# Side-chain swaps in a nanobody against a KOW domain protein

The target is a KOW domain-containing protein from Pseudomonadota, and the sequence used may be a single domain of it. The site combines a largely hydrophobic helical surface with strands that carry both nonpolar and acidic side chains.

Target sequence: MDIAVSRYCSINQVRSLVEFMQFNQAFLSHTPISGVFYQHNDFVLVVSGAHSGSKGSLVSLISLSPEPTFILELESGFDVEKKQSELAYAAS

Starting nanobody (VHH): QLQLVESGGGLVQAGGSMRLSCAASRNVLLIFMGWHRQAPGKQRELVAKILVSWIKYADSVKGRFTISRDNTKNTVYLQMNSLKVEDTAVYYCAAGPSPREWTYWGQGTQVTVSS

Computed backbone of the complex, before any changes:
């Protein structure tokens, strides 16, 4: 679709937002989602990438591809984006 | 498409209170919503953000400001108490798919705090 850049971005943004609302509704209600190993409010450990070694709770699922990506609120109070492969359940 | 319209701004004395409203053209329960502000000569800054029951505030407003939502009216509020002159700014409502990605913005509402 080769409409004006502003219009194309707006259409793209609307579709992305609707998709986000749909899968995030499932995530927040603890409805199983194929390929998603964690649920809203799971307590997790960051095992690789930025903030490795930190723990926190899952706030939201923000992307499904190329792999599930979450917003994680660290115990420090920062919110960060982490891929599913960068996480593990936190011990204790 | 999502349209956001702020209202409730105006002039208030320091120590006073004011409530801002952000009316959305569709349901926004499951999307990140945020209030931002821009004071003259400063960069726009996040004031508060909400997703369902998850709420975060900027340190400068904690304990004084409260973000809330009325899902039946597709409206997000910012209750501002104990206002200070440094709270003077244009306040914007924003929405997005992440707490760092604000895709939709309102036109803004001016809040002026006089001493």

Numbering runs sequentially along each chain, without an antibody scheme. At the start, the binder's CDR1 loop lies against target L17, F20, M21, Q25 and S60. CDR2 meets target V59 and the acidic E73 and D79, while CDR3 reaches from target L17 and F20 across to I71 and D79.

All structures and changes in binding described here come from computation rather than experiment. Each variant is made from the best binder so far, called the parent sequence, and compared with it.

## P to W at position 97, P to Y at position 99

Would the binder hold the target more firmly with these two swaps? No, far less firmly, according to the prediction. In the parent sequence, P97 rests against target L17 and F20, and P99 against target I71. The variant has no reliable modelled placement. Exchanging two compact, rigid prolines for large aromatics may crowd the interface or reshape CDR3, though neither swap can be singled out.

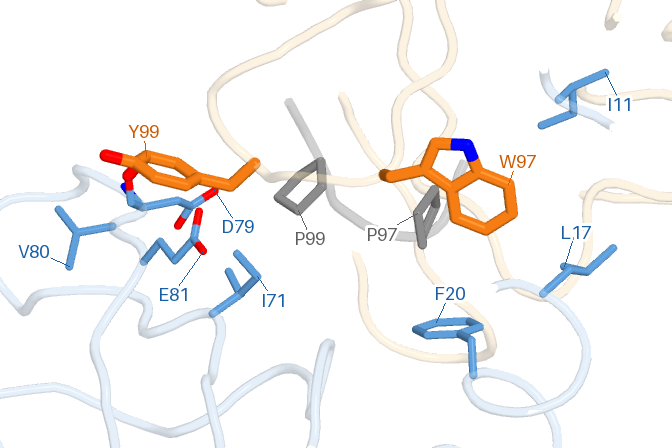
P to W at position 97 and P to Y at position 99, with old side chains in gray, new ones in orange, and target residues including L17, F20 and I71 in blue. The close-ups each come from a single predicted structure, whose polar contacts are dashed; the text goes by what most predictions agree on, which may be fewer bonds.

## N to P at position 27, K to R at position 56

Is predicted binding worse or better with this pair? Much worse. Binder N27 only grazes target M21, whereas binder K56 forms a salt bridge with target E73 and a hydrogen bond to the backbone of target G77. The new contacts are too uncertain to describe. Arginine keeps the charge but changes its geometry, and proline restricts the CDR1 backbone, so either could be responsible.

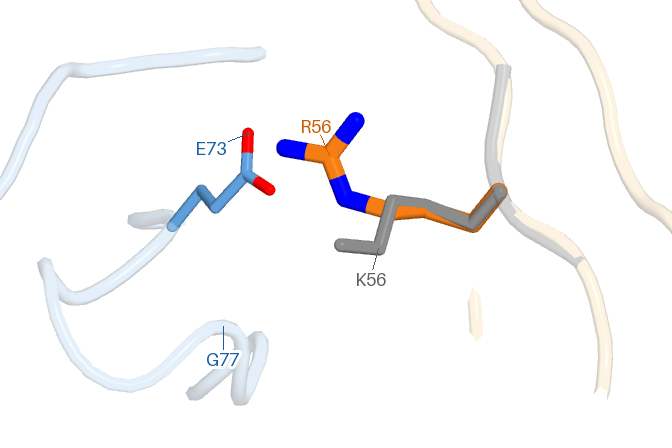
K to R at position 56 near target E73 and G77, with the variant laid onto the parent's pose.

## V to G at position 52, P to E at position 97

If this variant were built, would it beat the parent sequence at binding? Probably not; it is predicted to fall far short. Binder V52 lies at the edge of target L28, and binder P97 covers target L17 and F20. No dependable pose emerges after the swaps. Glutamate plausibly pays a price for bringing charge to that oily patch, and glycine may loosen CDR2.

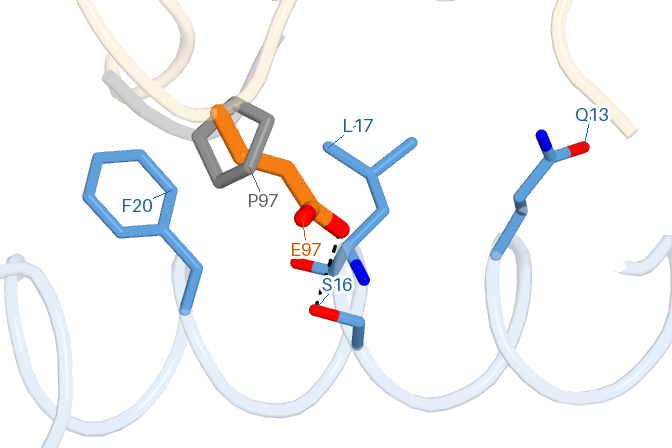
P to E at position 97, beside target Q13, S16, L17 and F20.

## S to T at position 98

Does this swap enhance binding? No, computed binding is greatly diminished. Binder S98 only brushes target E81, and the threonine variant cannot be placed with confidence. So faint a contact does not explain so large a loss, although a branched side chain between two prolines might disturb the loop.

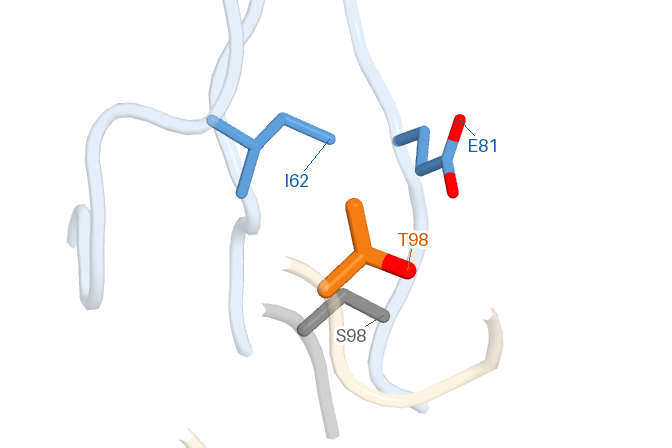
S to T at position 98, beside target I62 and E81.

## P to M at position 97

With methionine here, would the binder grip more firmly? Yes, far more firmly in the prediction. Binder M97 sits against target L17 and F20, as the proline does, and binder L2 now also reaches target L17. A longer, flexible, nonpolar side chain probably fits this patch more closely, and removing proline may let the loop adjust. This variant becomes the parent sequence.

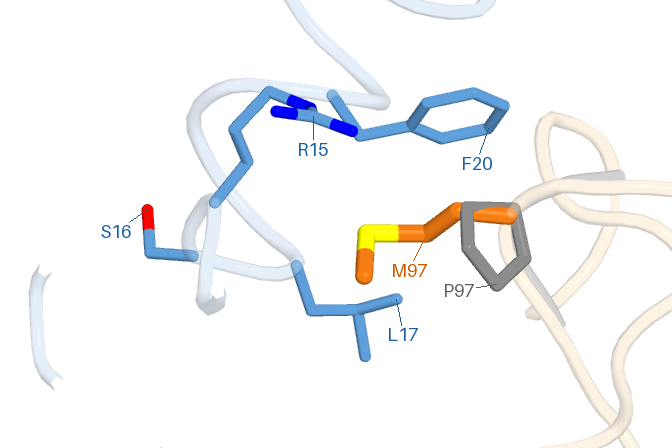
P to M at position 97, beside target R15, S16, L17 and F20.

## S to T at position 98, alongside M97

Is binding worse or better with threonine in this new setting? Neither; the prediction is about the same. Binder S98 now has no lasting contact, while T98 skims target I62 and E81, and binder L2 leaves target L17. The swap that is so costly beside P97 is tolerated beside M97, which suggests that its effect depends on the surrounding loop. The parent sequence keeps serine.

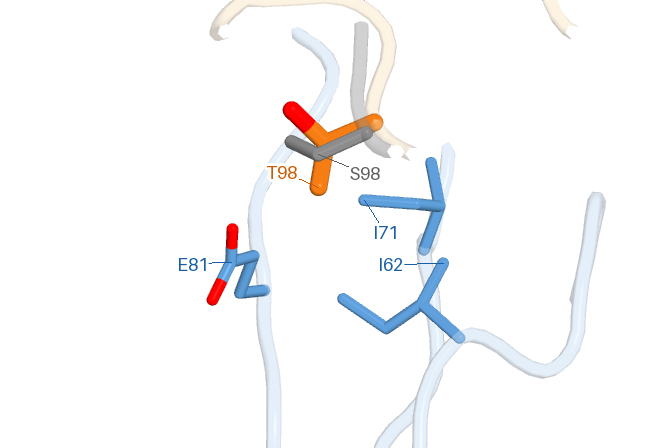
S to T at position 98, beside target I62, I71 and E81.

## R to F at position 26, F to Y at position 32

Would a variant built with both swaps outbind the parent sequence? Probably not; it is expected to fall short. Binder R26 lightly touches target L17, V18 and M21, and F26 makes no steady contact. Binder Y32 stays on target F20 and S60 and adds a hydrogen bond to S60, but gives up target I62. Elsewhere, binder L2 gains target V14 and binder Y104 gains target R7, while binder K56 loses its bond to target G77. The added contacts apparently do not make up for the losses.

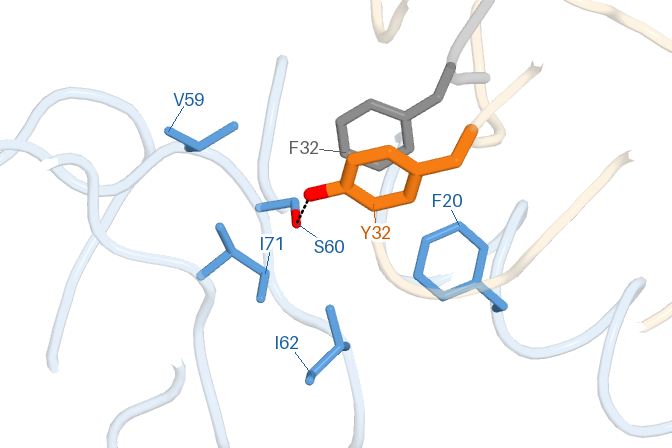
F to Y at position 32, among target F20, S60 and I62.

## K to L at position 56, T to Y at position 103

Is binding enhanced in this variant? No, it is predicted to be diminished. Binder L56 only grazes target E73, G77 and D79, and cannot form lysine's salt bridge or side-chain hydrogen bond. Binder position 103 has no steady contact before or after. The lost polar interactions are the likelier cause, though the swaps are not tested separately.

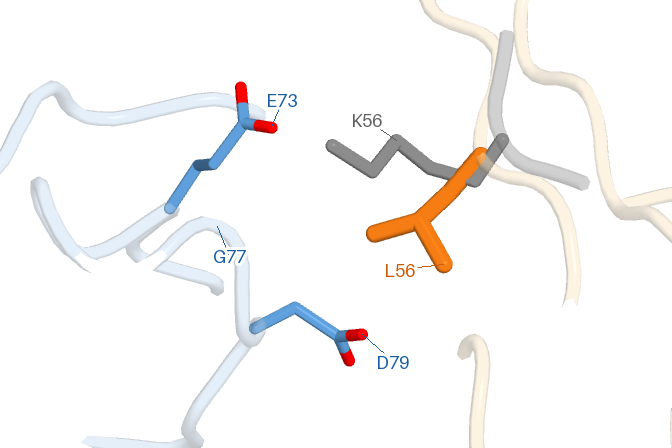
K to L at position 56, beside target E73, G77 and D79.

## M to F at position 97, P to L at position 99

Would these swaps give the binder a firmer hold? No, the modelled hold is weaker. Binder F97 still meets target L17 and F20. Binder L99 keeps proline's contact with target I71 and extends to D79, V80 and E81, with a backbone hydrogen bond to E81. Other contacts form on the strands, but binder L2, I31 and F32 lose target L17, M21 and S60, respectively. The binder may be shifting toward the strands at the expense of the helical surface.

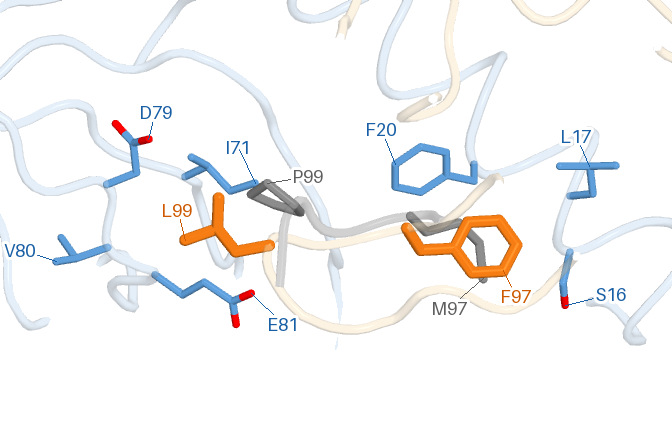
M to F at position 97 and P to L at position 99, near target L17, F20, I71 and E81.

## W to N at position 54

Does predicted binding get worse or better with asparagine? Far worse. Binder W54 lies against target V59 and D79 and donates a hydrogen bond to target E73. With N54, no trustworthy arrangement of the complex is found. Asparagine can also donate hydrogen bonds, but it probably lacks the reach and broad surface that tryptophan supplies.

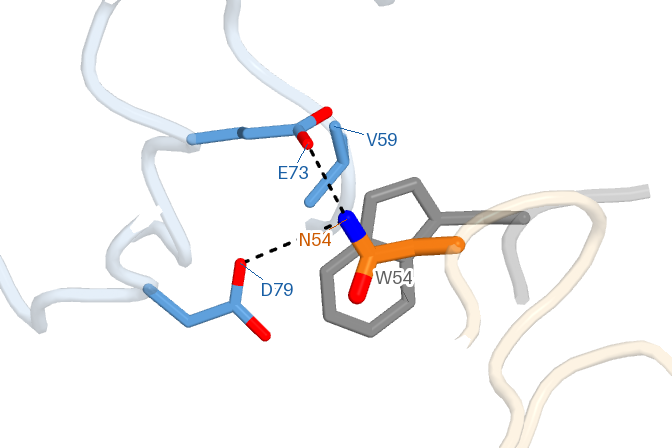
W to N at position 54, beside target V59, E73 and D79.

## F to N at position 32, W to Y at position 54

Assuming this variant were made, would it surpass the parent sequence? Probably not; its predicted binding falls well short. Binder F32 covers target F20, S60 and I62, and binder W54 engages target V59, E73 and D79. The variant's placement is uncertain. Asparagine removes one aromatic surface, while tyrosine shrinks the other and moves its hydrogen bond donor, so both may contribute.

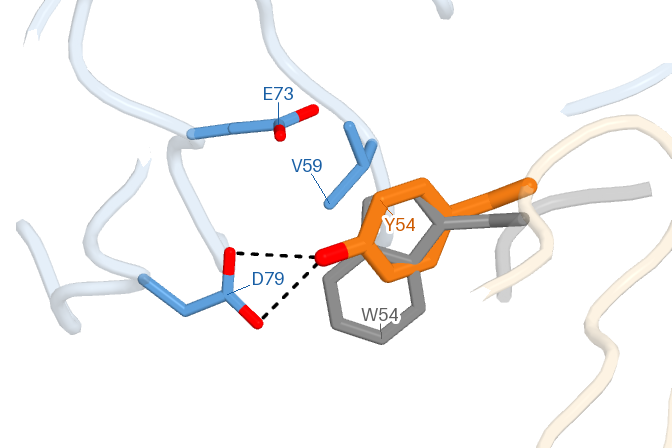
W to Y at position 54, beside target V59, E73 and D79.

## L to D at position 29, M to E at position 97

Do these two acidic residues enhance binding? No, they diminish it in the prediction. Binder position 29 has no stable contact in either form. Binder E97 keeps methionine's contact with target F20 but loses L17. Glutamate is similar in length to methionine, so its charged tip is a plausible mismatch, though an indirect effect of D29 on CDR1 remains possible.

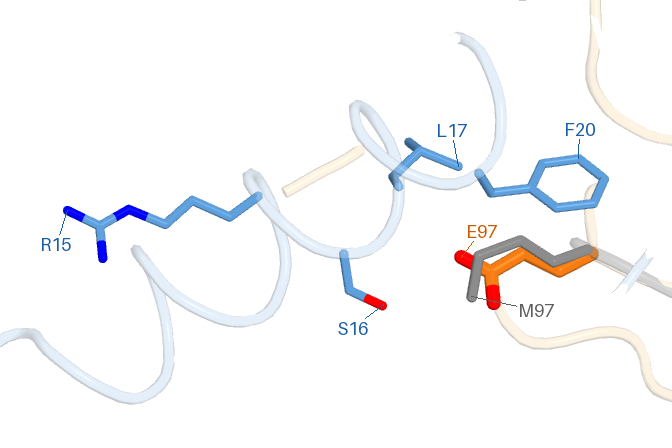
M to E at position 97, beside target R15, S16, L17 and F20.

## I to L at position 31

Would the binder hold on more firmly with leucine? No, it is predicted to hold about as firmly as before. Both isomers nestle against target L17, F20 and M21, although binder L2 slips off target L17 in the variant. This spot seems to accept either branching pattern. The parent sequence retains isoleucine.

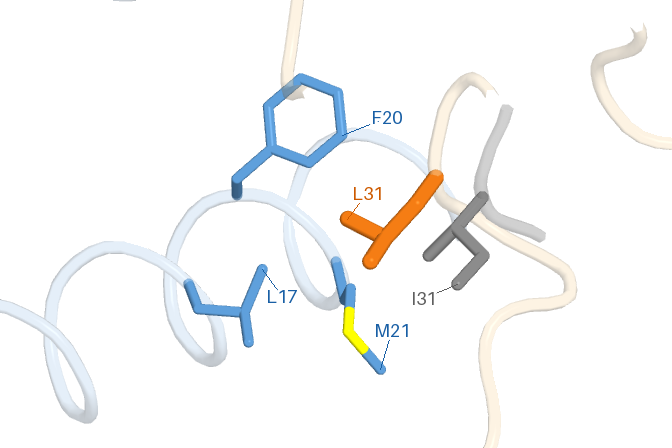
I to L at position 31, beside target L17, F20 and M21.

## M to W at position 97

Is binding worse or better with tryptophan as the only swap? Much worse, as computed. Methionine's fit against target L17 and F20 gives way to a complex with no reliable pose. Hydrophobic character alone appears insufficient here, and the rigid double ring is probably too bulky for the space.

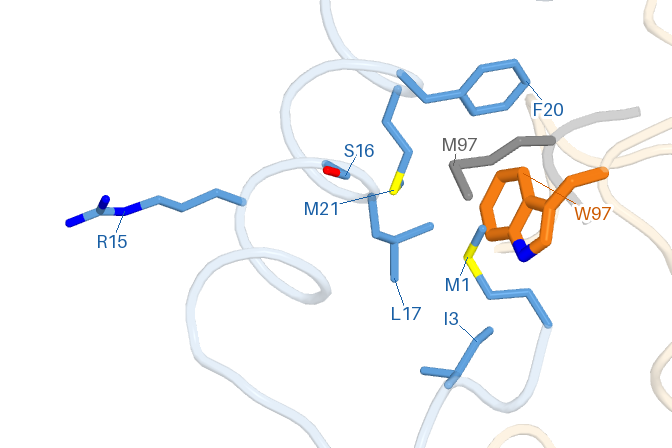
M to W at position 97, near target S16, L17, F20 and M21.

## L to Y at position 30

If built, would this variant bind better than the parent sequence? Most likely yes, and by a wide predicted margin. Binder Y30 preserves leucine's contacts with target M21 and Q25 and its backbone hydrogen bond to target N24, and also reaches target L28. Binder L51 settles against target L28 too, while binder I31 loses target F20. The longer ring probably helps by covering more of the helical surface. The swap is carried forward.

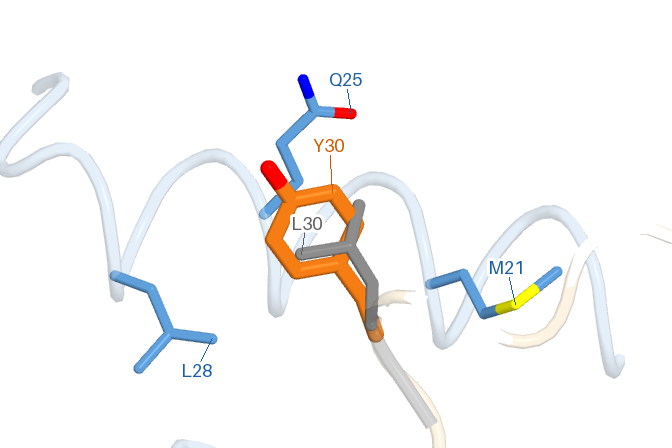
L to Y at position 30, beside target M21, Q25 and L28.

## L to I at position 51, Y to K at position 104

Is binding enhanced by this pair? No, modelled binding is diminished. Binder I51 touches target L28 as leucine does, while binder K104 lacks tyrosine's light contact with target L17. Binder Y30 loses target M21, although binder R26, I31 and V52 gain target M21, F20 and L28, respectively. These mixed changes do not clearly account for the decline.

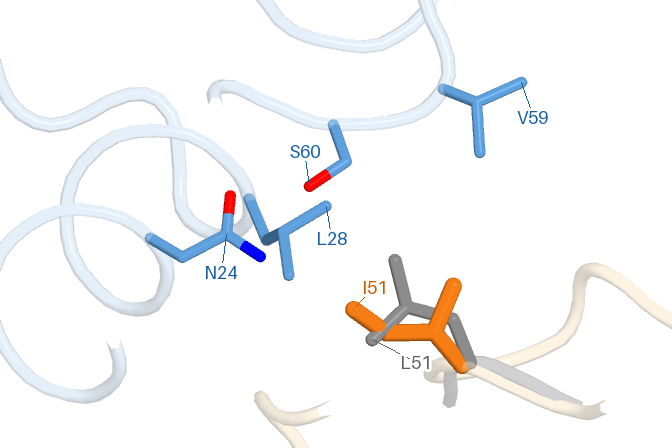
L to I at position 51, among target N24, L28, V59 and S60.

## Y to M at position 30, W to I at position 54

Would the grip be firmer with these swaps? No, it is expected to be far looser. Binder Y30 spans target M21, Q25 and L28, and binder W54 combines packing with a hydrogen bond to target E73. Where the variant would sit is unclear. Both replacements are hydrophobic but lack a flat ring and a side-chain donor. The result fits the other losses of W54, without isolating that position.

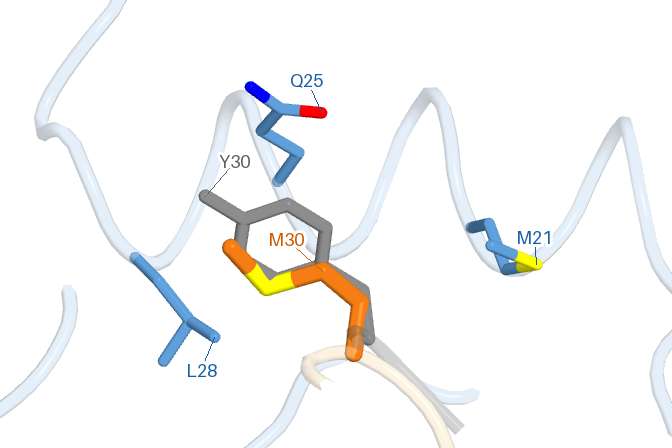
Y to M at position 30, beside target M21, Q25 and L28.

## L to F at position 51, S to G at position 98

Is predicted binding worse or better with this combination? Better. Binder L51 contacts only target L28, whereas F51 reaches target F20, N24, L28, V59 and S60, bridging helix and strand. Binder G98 just brushes target F20, where serine has no steady contact. Binder V52 gains target L28 and binder W54 adds packing on target E73. Binder Y30 trades its hydrogen bond to target N24 for packing, and binder F32 loses target I62.

The ring's wider coverage is a likely reason for the gain, but glycine's flexibility could also contribute. Both swaps enter the parent sequence.

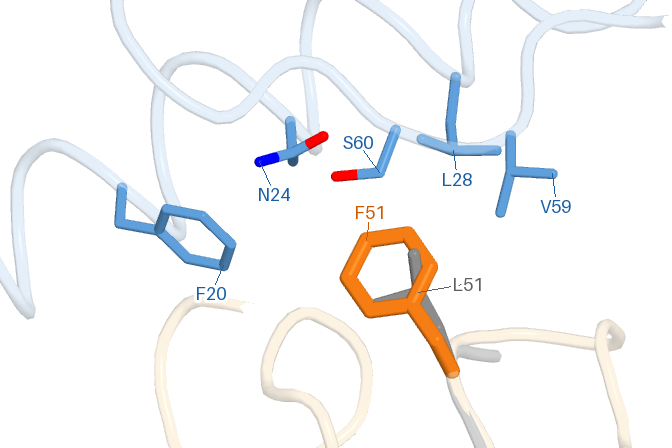
L to F at position 51, among target F20, N24, L28, V59 and S60.

## K to N at position 49, F to T at position 51

Would this variant, once built, beat the parent sequence? Probably not; computed binding falls far short. Binder K49 forms a salt bridge with target D79, and binder F51 lies between helix and strand. The variant yields no convincing pose. Asparagine removes the charge and threonine probably leaves much of the ring's space empty, but their shares in the loss cannot be separated.

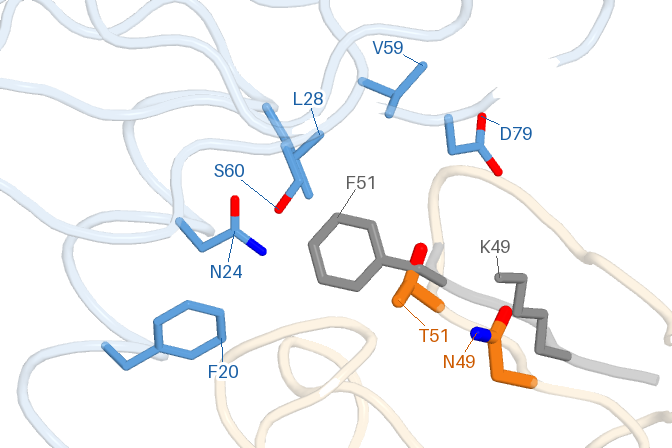
K to N at position 49 and F to T at position 51, near target F20, L28, V59 and D79.

## The resulting design

The best design carries L to Y at position 30, L to F at position 51, P to M at position 97 and S to G at position 98. It is predicted to bind far better than the starting nanobody, and its interface is modelled with confidence.

Final sequence: QLQLVESGGGLVQAGGSMRLSCAASRNVLYIFMGWHRQAPGKQRELVAKIFVSWIKYADSVKGRFTISRDNTKNTVYLQMNSLKVEDTAVYYCAAGMGPREWTYWGQGTQVTVSS

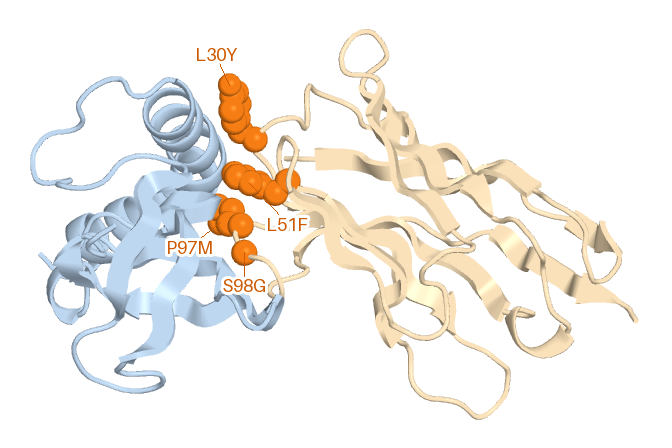
The whole final complex, with the target in pale blue, the binder in pale orange and the side chains that differ from the start as orange spheres.

## What does this target want from a binder?

On the helical surface, the predictions favor nonpolar and aromatic side chains matched to the available space. The clearest evidence, from single swaps, supports a flexible methionine at binder position 97 against target L17 and F20, and a tyrosine at position 30 along target M21, N24, Q25 and L28. Binder position 31 accepts isoleucine or leucine. Where helix meets strand, the favored design has phenylalanines at positions 32 and 51, along with glycine at 98, although the evidence for these comes from paired swaps.

On the strands, the predictions favor keeping binder W54, which both packs and donates a hydrogen bond, and binder P99 against target I71. Positive charges complement the acids there, with binder K56 facing target E73 and binder K49 and R100 facing target D79. The lysines are changed only in paired swaps, and R100 is never varied.

The predictions argue against tryptophan at binder position 97 and against replacing W54. Less directly, they disfavor glutamate or phenylalanine at 97, small polar residues at 32 or 51, and loss of either interface lysine. Threonine at 98 is best avoided when proline precedes it. Extra contacts alone do not ensure better predicted binding, and the favored design covers the hydrophobic helical surface while keeping its salt bridges to the strands.